Variants of a nanobody against an XRE family regulator

The target is a DNA-binding XRE family transcriptional regulator from Phyllobacteriaceae.

Target sequence: MRLRSVFARNLRLLRQATGLSQEQLADLAGLDRNYVGKLEREENSPTVDTLEVLALALQVDVEKLIRRNGP

Starting nanobody, numbered sequentially along the chain: DVQLVESGGGLVQPGGSLRLSCAASGFTVSDYNMGWFRQAPGKEREFIGAILKGGGKTFYAVSEWGRFTISRDNSKNTLYLQMNSLRPEDTAVYYCAANRRRAIVRAKFYEYWGQGTLVTVSS

Folding the sequences together gives this model.
Amino acid sequence: MRLRSVFARNLRLLRQATGLSQEQLADLAGLDRNYVGKLEREENSPTVDTLEVLALALQVDVEKLIRRNGP
Amino acid sequence: DVQLVESGGGLVQPGGSLRLSCAASGFTVSDYNMGWFRQAPGKEREFIGAILKGGGKTFYAVSEWGRFTISRDNSKNTLYLQMNSLRPEDTAVYYCAANRRRAIVRAKFYEYWGQGTLVTVSS
């Protein structure tokens, strides 16, 4: 599984565990309101800075976003 | 009319504790997302944590996990940062900031800032 797909899967699982919608997570992270949806559909590749703000908003270590065997 | 004033900074030994205060005027602290940031010499201002408007959910940078606690006293219109287990690398100017919008982890979205209070952690 390529890394973008690992990230998209882990992002969805971590977000759902918090109960946040895609738009709510984007708002907390200071991202465009559609961007989390695009990331979860693998339409975009995140920057390192995007990983950082998502990890902060989800309150997880950033490595959980790219962990291959689950978040 | 809007003002944020930090206080409580000073010199503290490694391993010590310090409580910073941020007195707000011109708005009610519970109507805003309130954040703490710090800036070490020669570094960019970095996010420490925030408390959301309304219900008061808190968020912390992973590097500060377990050592810092943000709280809010609505009766005094004041935000607090309790810092424990302080280290020399915690030496910085600490700022409080207020943000009406939903983005809480990026400094650029905070519309009001205090002047900062210096914390020095040294033997």

Every structure and outcome here is a computational prediction, and none has been confirmed by experiment.

Design 1. R106Q, compared with the starting nanobody, is predicted to enhance affinity for the target. The arginine, in the binder's CDR3 loop, rests against target V53. Glutamine keeps that contact and adds a hydrogen bond to the backbone of target A29, which probably accounts for the gain. This becomes the parent sequence, on which we build until a variant outranks it.

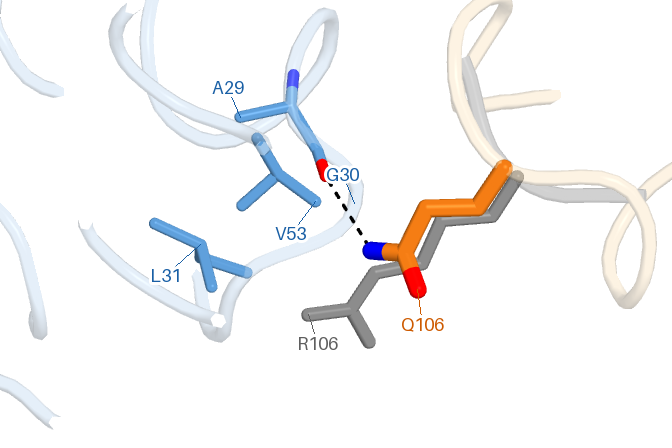
Binder mutation R106Q beside target A29, G30, L31 and V53, with the old side chain gray, the new one orange and target residues blue. Here and below, any dashes link polar atoms that lie close in one sampled model; the text follows the consensus of the predictions, so the two can differ.

Design 2. With E111D, predicted binding is about unchanged relative to the parent sequence. This CDR3 side chain keeps its charge and loses one carbon, and at neither length does it make a consistent contact with the target. We keep E111.

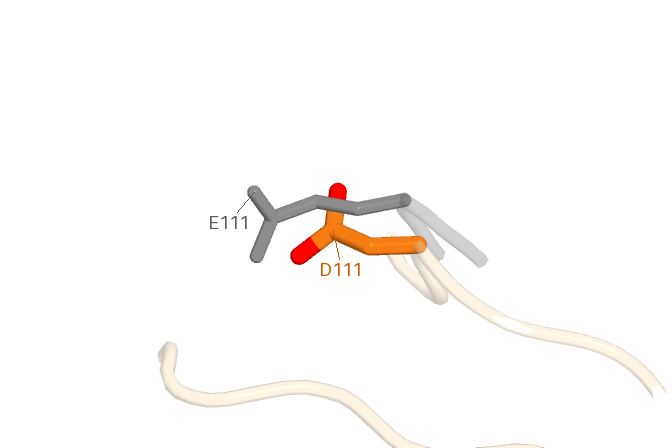
Binder mutation E111D, with no target residue near enough to draw.

Design 3. For Q106V, the computed verdict is that binding is destabilized. Valine still lies against target V53, but it has no polar group to offer the backbone of target A29. Hydrophobic contact alone seems to be worth less here, and Q106 stays.

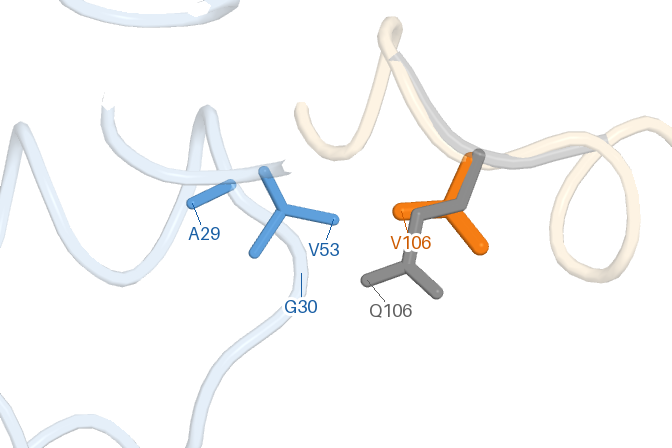
Binder mutation Q106V with target A29, G30 and V53.

Design 4. The binder with Q106N is expected to bind far less avidly than the parent sequence. No reliable bound arrangement emerges, so we cannot read its contacts. Asparagine carries the same amide as glutamine on a shorter stem, and it may be unable to reach target A29 while also covering target V53. We again keep Q106.

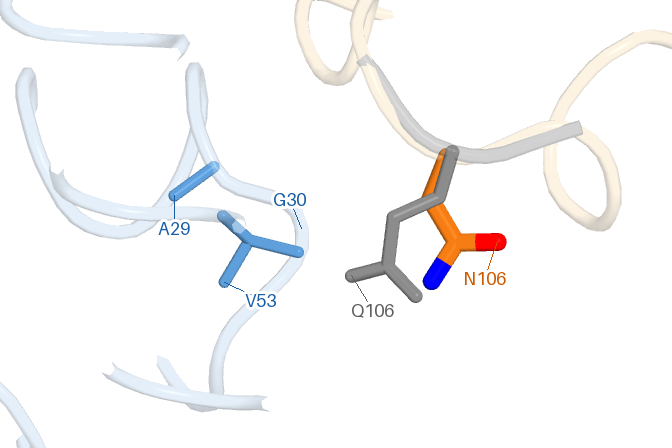
Binder mutation Q106N with target A29, G30 and V53.

Design 5. V29F, in the binder's CDR1, is predicted to raise affinity over the parent sequence. Neither residue holds a lasting contact with the target, so the contacts do not explain this. The larger ring might fill space within the nanobody and steady its loops. The parent sequence now carries V29F/R106Q.

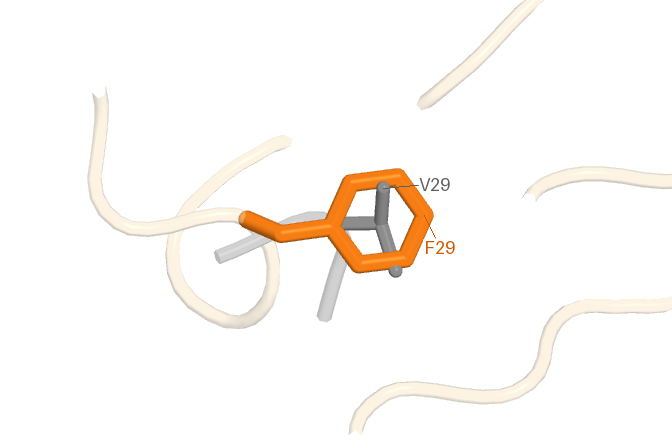
Binder mutation V29F, with no target residue in range.

Design 6. With R102G, modelled binding deteriorates relative to the parent sequence. This CDR3 arginine forms a salt bridge with target D27 in the starting complex, but in the parent it only grazes target D27 and L28, as does glycine. The contacts therefore say little. Losing a positive charge near that aspartate, or loosening the loop, could be the cost, and we retain R102.

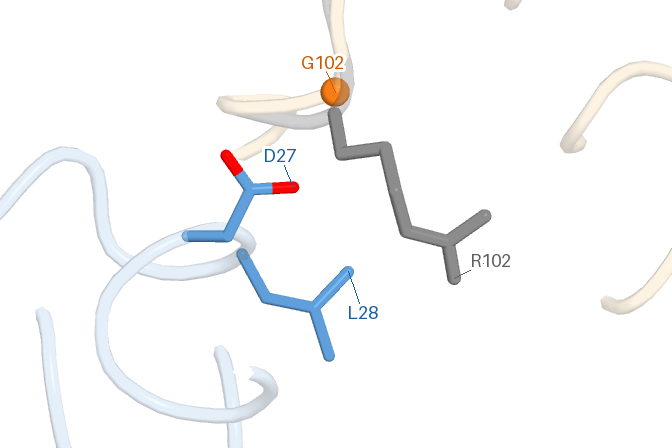
Binder mutation R102G with target D27 and L28.

Design 7. For V105A, the prediction is a large destabilization of binding. In the parent sequence, this CDR3 valine nestles among target A29, V53 and L56, a hydrophobic patch formed by helical residues. The alanine variant cannot be placed on the target with confidence. A single methyl group is presumably too little to fill the patch, so V105 remains.

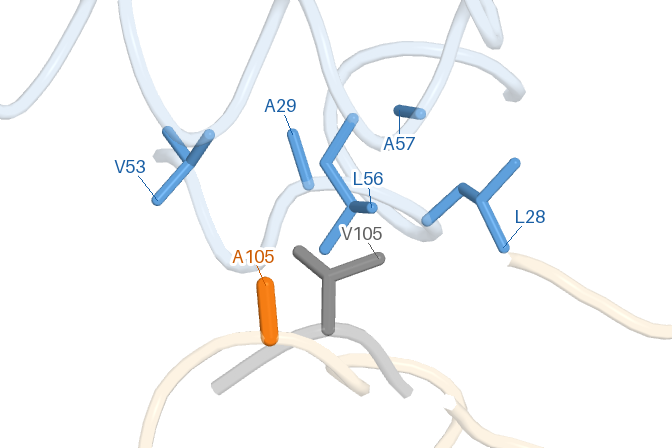
Binder mutation V105A with target L28, A29, V53, L56 and A57.

Design 8. The F59I binder is expected to hold the target less avidly than the parent sequence. At this CDR2 position, both side chains lean on target L28 and Q59, but the surroundings shift. Binder W65 loses its contacts with target Q59 and V60, binder V62 takes them up, and binder V105 reaches target A57. The flat ring may support a better overall fit than branched isoleucine does. We keep F59.

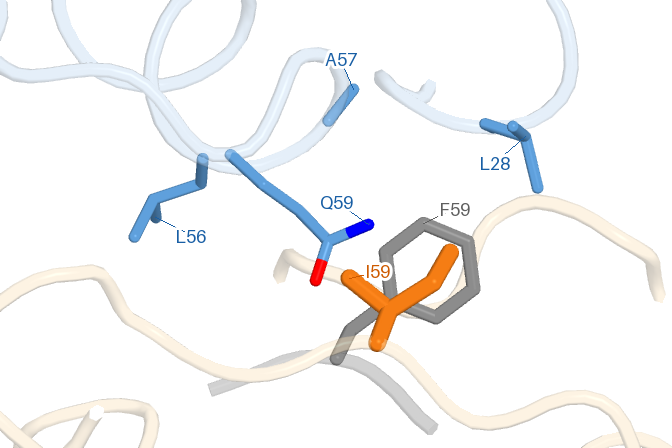
Binder mutation F59I with target L28, L56, A57 and Q59.

Design 9. G56D, compared with the parent sequence, is predicted to roughly preserve affinity. This CDR2 position has no persistent partner on the target before or after, which may be why it tolerates an added charge. The mutation is not carried forward.

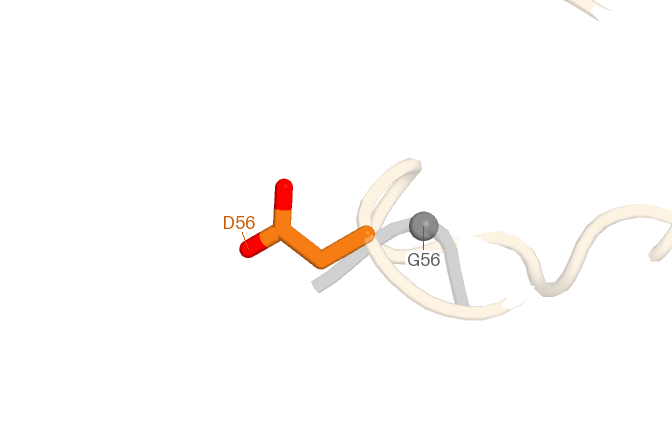
Binder mutation G56D, with no target residue close enough to show.

Design 10. With N99E, computed binding weakens relative to the parent sequence. Neither side chain at this CDR3 position steadily engages the target, yet the backbone hydrogen bond between binder A103 and target D27 disappears. That suggests an indirect effect, with the longer, charged glutamate disturbing the loop. We set this mutation aside.

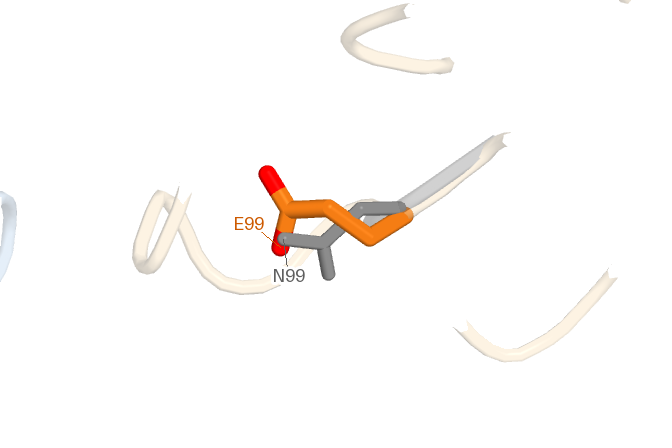
Binder mutation N99E, with no target residue near enough to draw.

Design 11. For A103V, the modelled verdict is strongly destabilizing for binding. In the parent sequence, the main chain of this CDR3 alanine hydrogen bonds to the main chain of target D27. Valine gives up that bond and sits against target G30 instead. Its branched bulk plausibly keeps the loop from seating properly, and A103 stays.

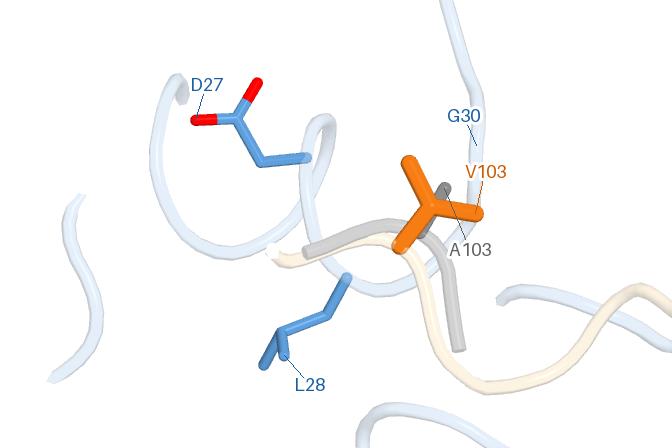
Binder mutation A103V with target D27, L28 and G30.

Design 12. The binder with A103P is predicted to bind much less avidly than the parent sequence. Proline also trades the backbone bond to target D27 for contact with target G30. It has no backbone NH to donate and, like valine, is bulkier and more constrained than alanine, any of which may spoil the fit. Binder R102 gains a salt bridge with target D27, and binder V62 and V105 pick up target V60 and A57 respectively, but these do not compensate. We keep alanine.

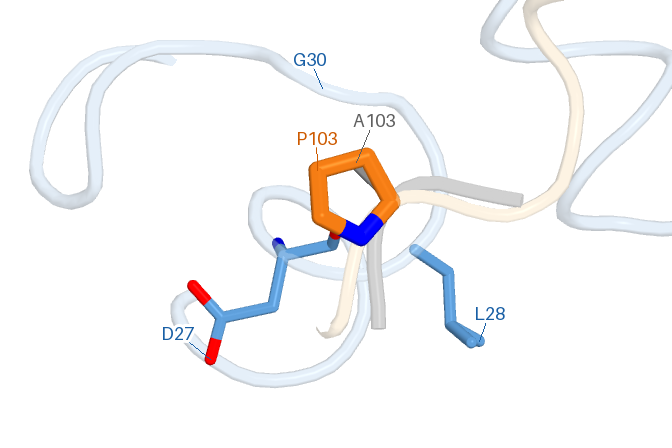
Binder mutation A103P with target D27, L28 and G30.

Design 13. N99G is predicted to enhance affinity compared with the parent sequence. Glycine, like asparagine, makes no stable contact with the target here, so the contacts offer no explanation. Since glutamate hurts and glycine helps, less bulk or more backbone freedom may let CDR3 settle into its binding shape. The parent sequence becomes V29F/N99G/R106Q.

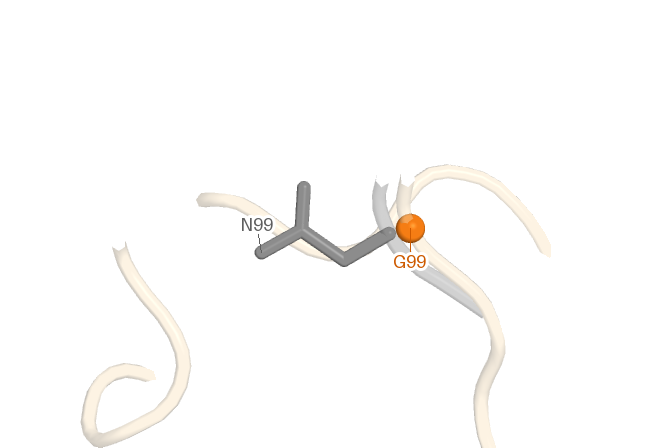
Binder mutation N99G, with no target residue in range.

Design 14. With V105Y, predicted binding deteriorates sharply relative to the parent sequence. Valine fits against target A29, V53 and L56, whereas tyrosine yields no trustworthy picture of the complex. Taken with the alanine result, this suggests a site that selects for size, with the phenol ring too large. V105 is retained.

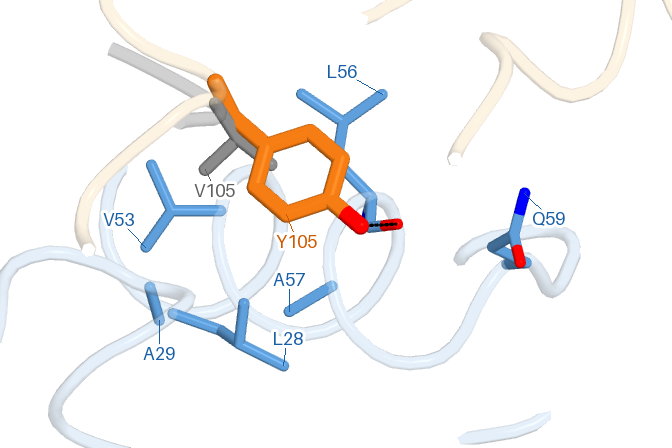
Binder mutation V105Y with target L28, A29, V53, L56, A57 and Q59.

Design 15. For I104V, the computed effect on binding is about neutral. This CDR3 isoleucine presses against target L28 and shares a backbone hydrogen bond with it. Valine only brushes that leucine, and the bond from binder A103 to target D27 goes too. The contacts do not explain why this costs so little, and they caution us against blaming that one bond for the earlier losses. We stay with I104.

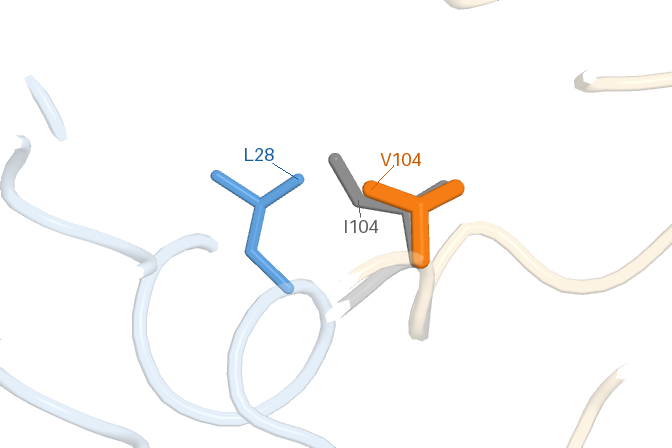
Binder mutation I104V with target L28.

Design 16. The T58S binder is expected to bind about as avidly as the parent sequence. Threonine and serine at this CDR2 position both make only glancing contact with target Q59, so the extra methyl group appears to matter little. The parent keeps T58.

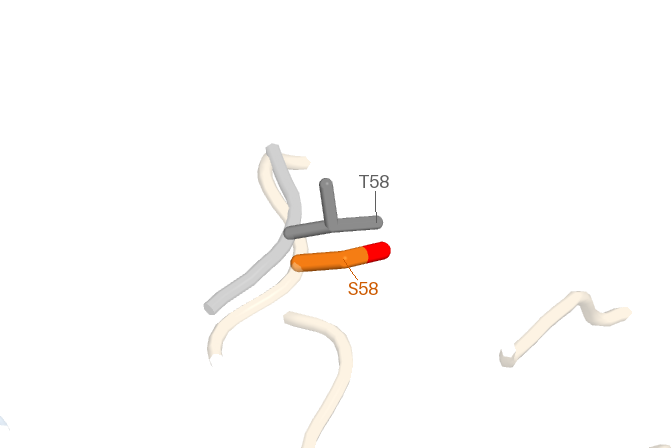
Binder mutation T58S, with no target residue close enough to show.

Design 17. S30G, in the binder's CDR1, is predicted to leave affinity close to that of the parent sequence. Neither residue is in regular contact with the target, so there seems to be little to lose by removing the side chain. We retain S30.

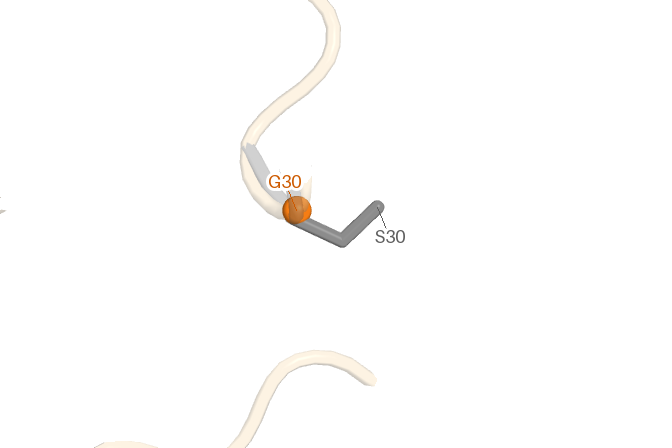
Binder mutation S30G, with no target residue near enough to draw.

The best of the series is design 13, V29F/N99G/R106Q. Its predicted binding is far better than that of the starting nanobody, and its interface is modelled with moderate confidence.

Final sequence: DVQLVESGGGLVQPGGSLRLSCAASGFTFSDYNMGWFRQAPGKEREFIGAILKGGGKTFYAVSEWGRFTISRDNSKNTLYLQMNSLRPEDTAVYYCAAGRRRAIVQAKFYEYWGQGTLVTVSS

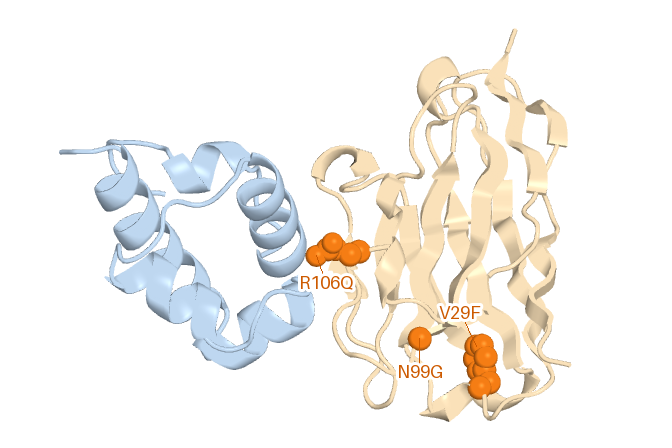
The whole final complex, with the target pale blue, the binder pale orange and the side chains of V29F/N99G/R106Q as orange spheres.

So what does this target want from a binder? The predictions favor a CDR3 that lies closely along target residues 27 to 30. Binder A103 and I104 pair their backbones with target D27 and L28, while binder R102 meets target L28 and binder F109 covers target G30. The most demanding binder positions tested call for a small alanine at 103, a medium hydrophobic valine at 105, and a glutamine at 106, long enough to touch target V53 and hydrogen bond to target A29. Arginine is preferred to glycine at 102, while 104 accepts isoleucine or valine.

Beside that loop, the predictions favor aromatic F59 on the binder, against target L28 and Q59. The binder's framework completes the interface, although these positions are not varied: F47 meets target L56, the backbone of Y60 hydrogen bonds to target Q59, and V62 and W65 together cover target Q59 to D61. Away from direct contact, phenylalanine at binder position 29 and glycine at 99 are preferred, possibly for their effect on loop shape.

The binder changes to avoid, on these predictions, are above all valine or proline at 103, a much smaller or larger residue at 105, and a shortened amide at 106. Isoleucine at 59, glutamate at 99, glycine at 102 and valine at 106 also carry a clear predicted cost.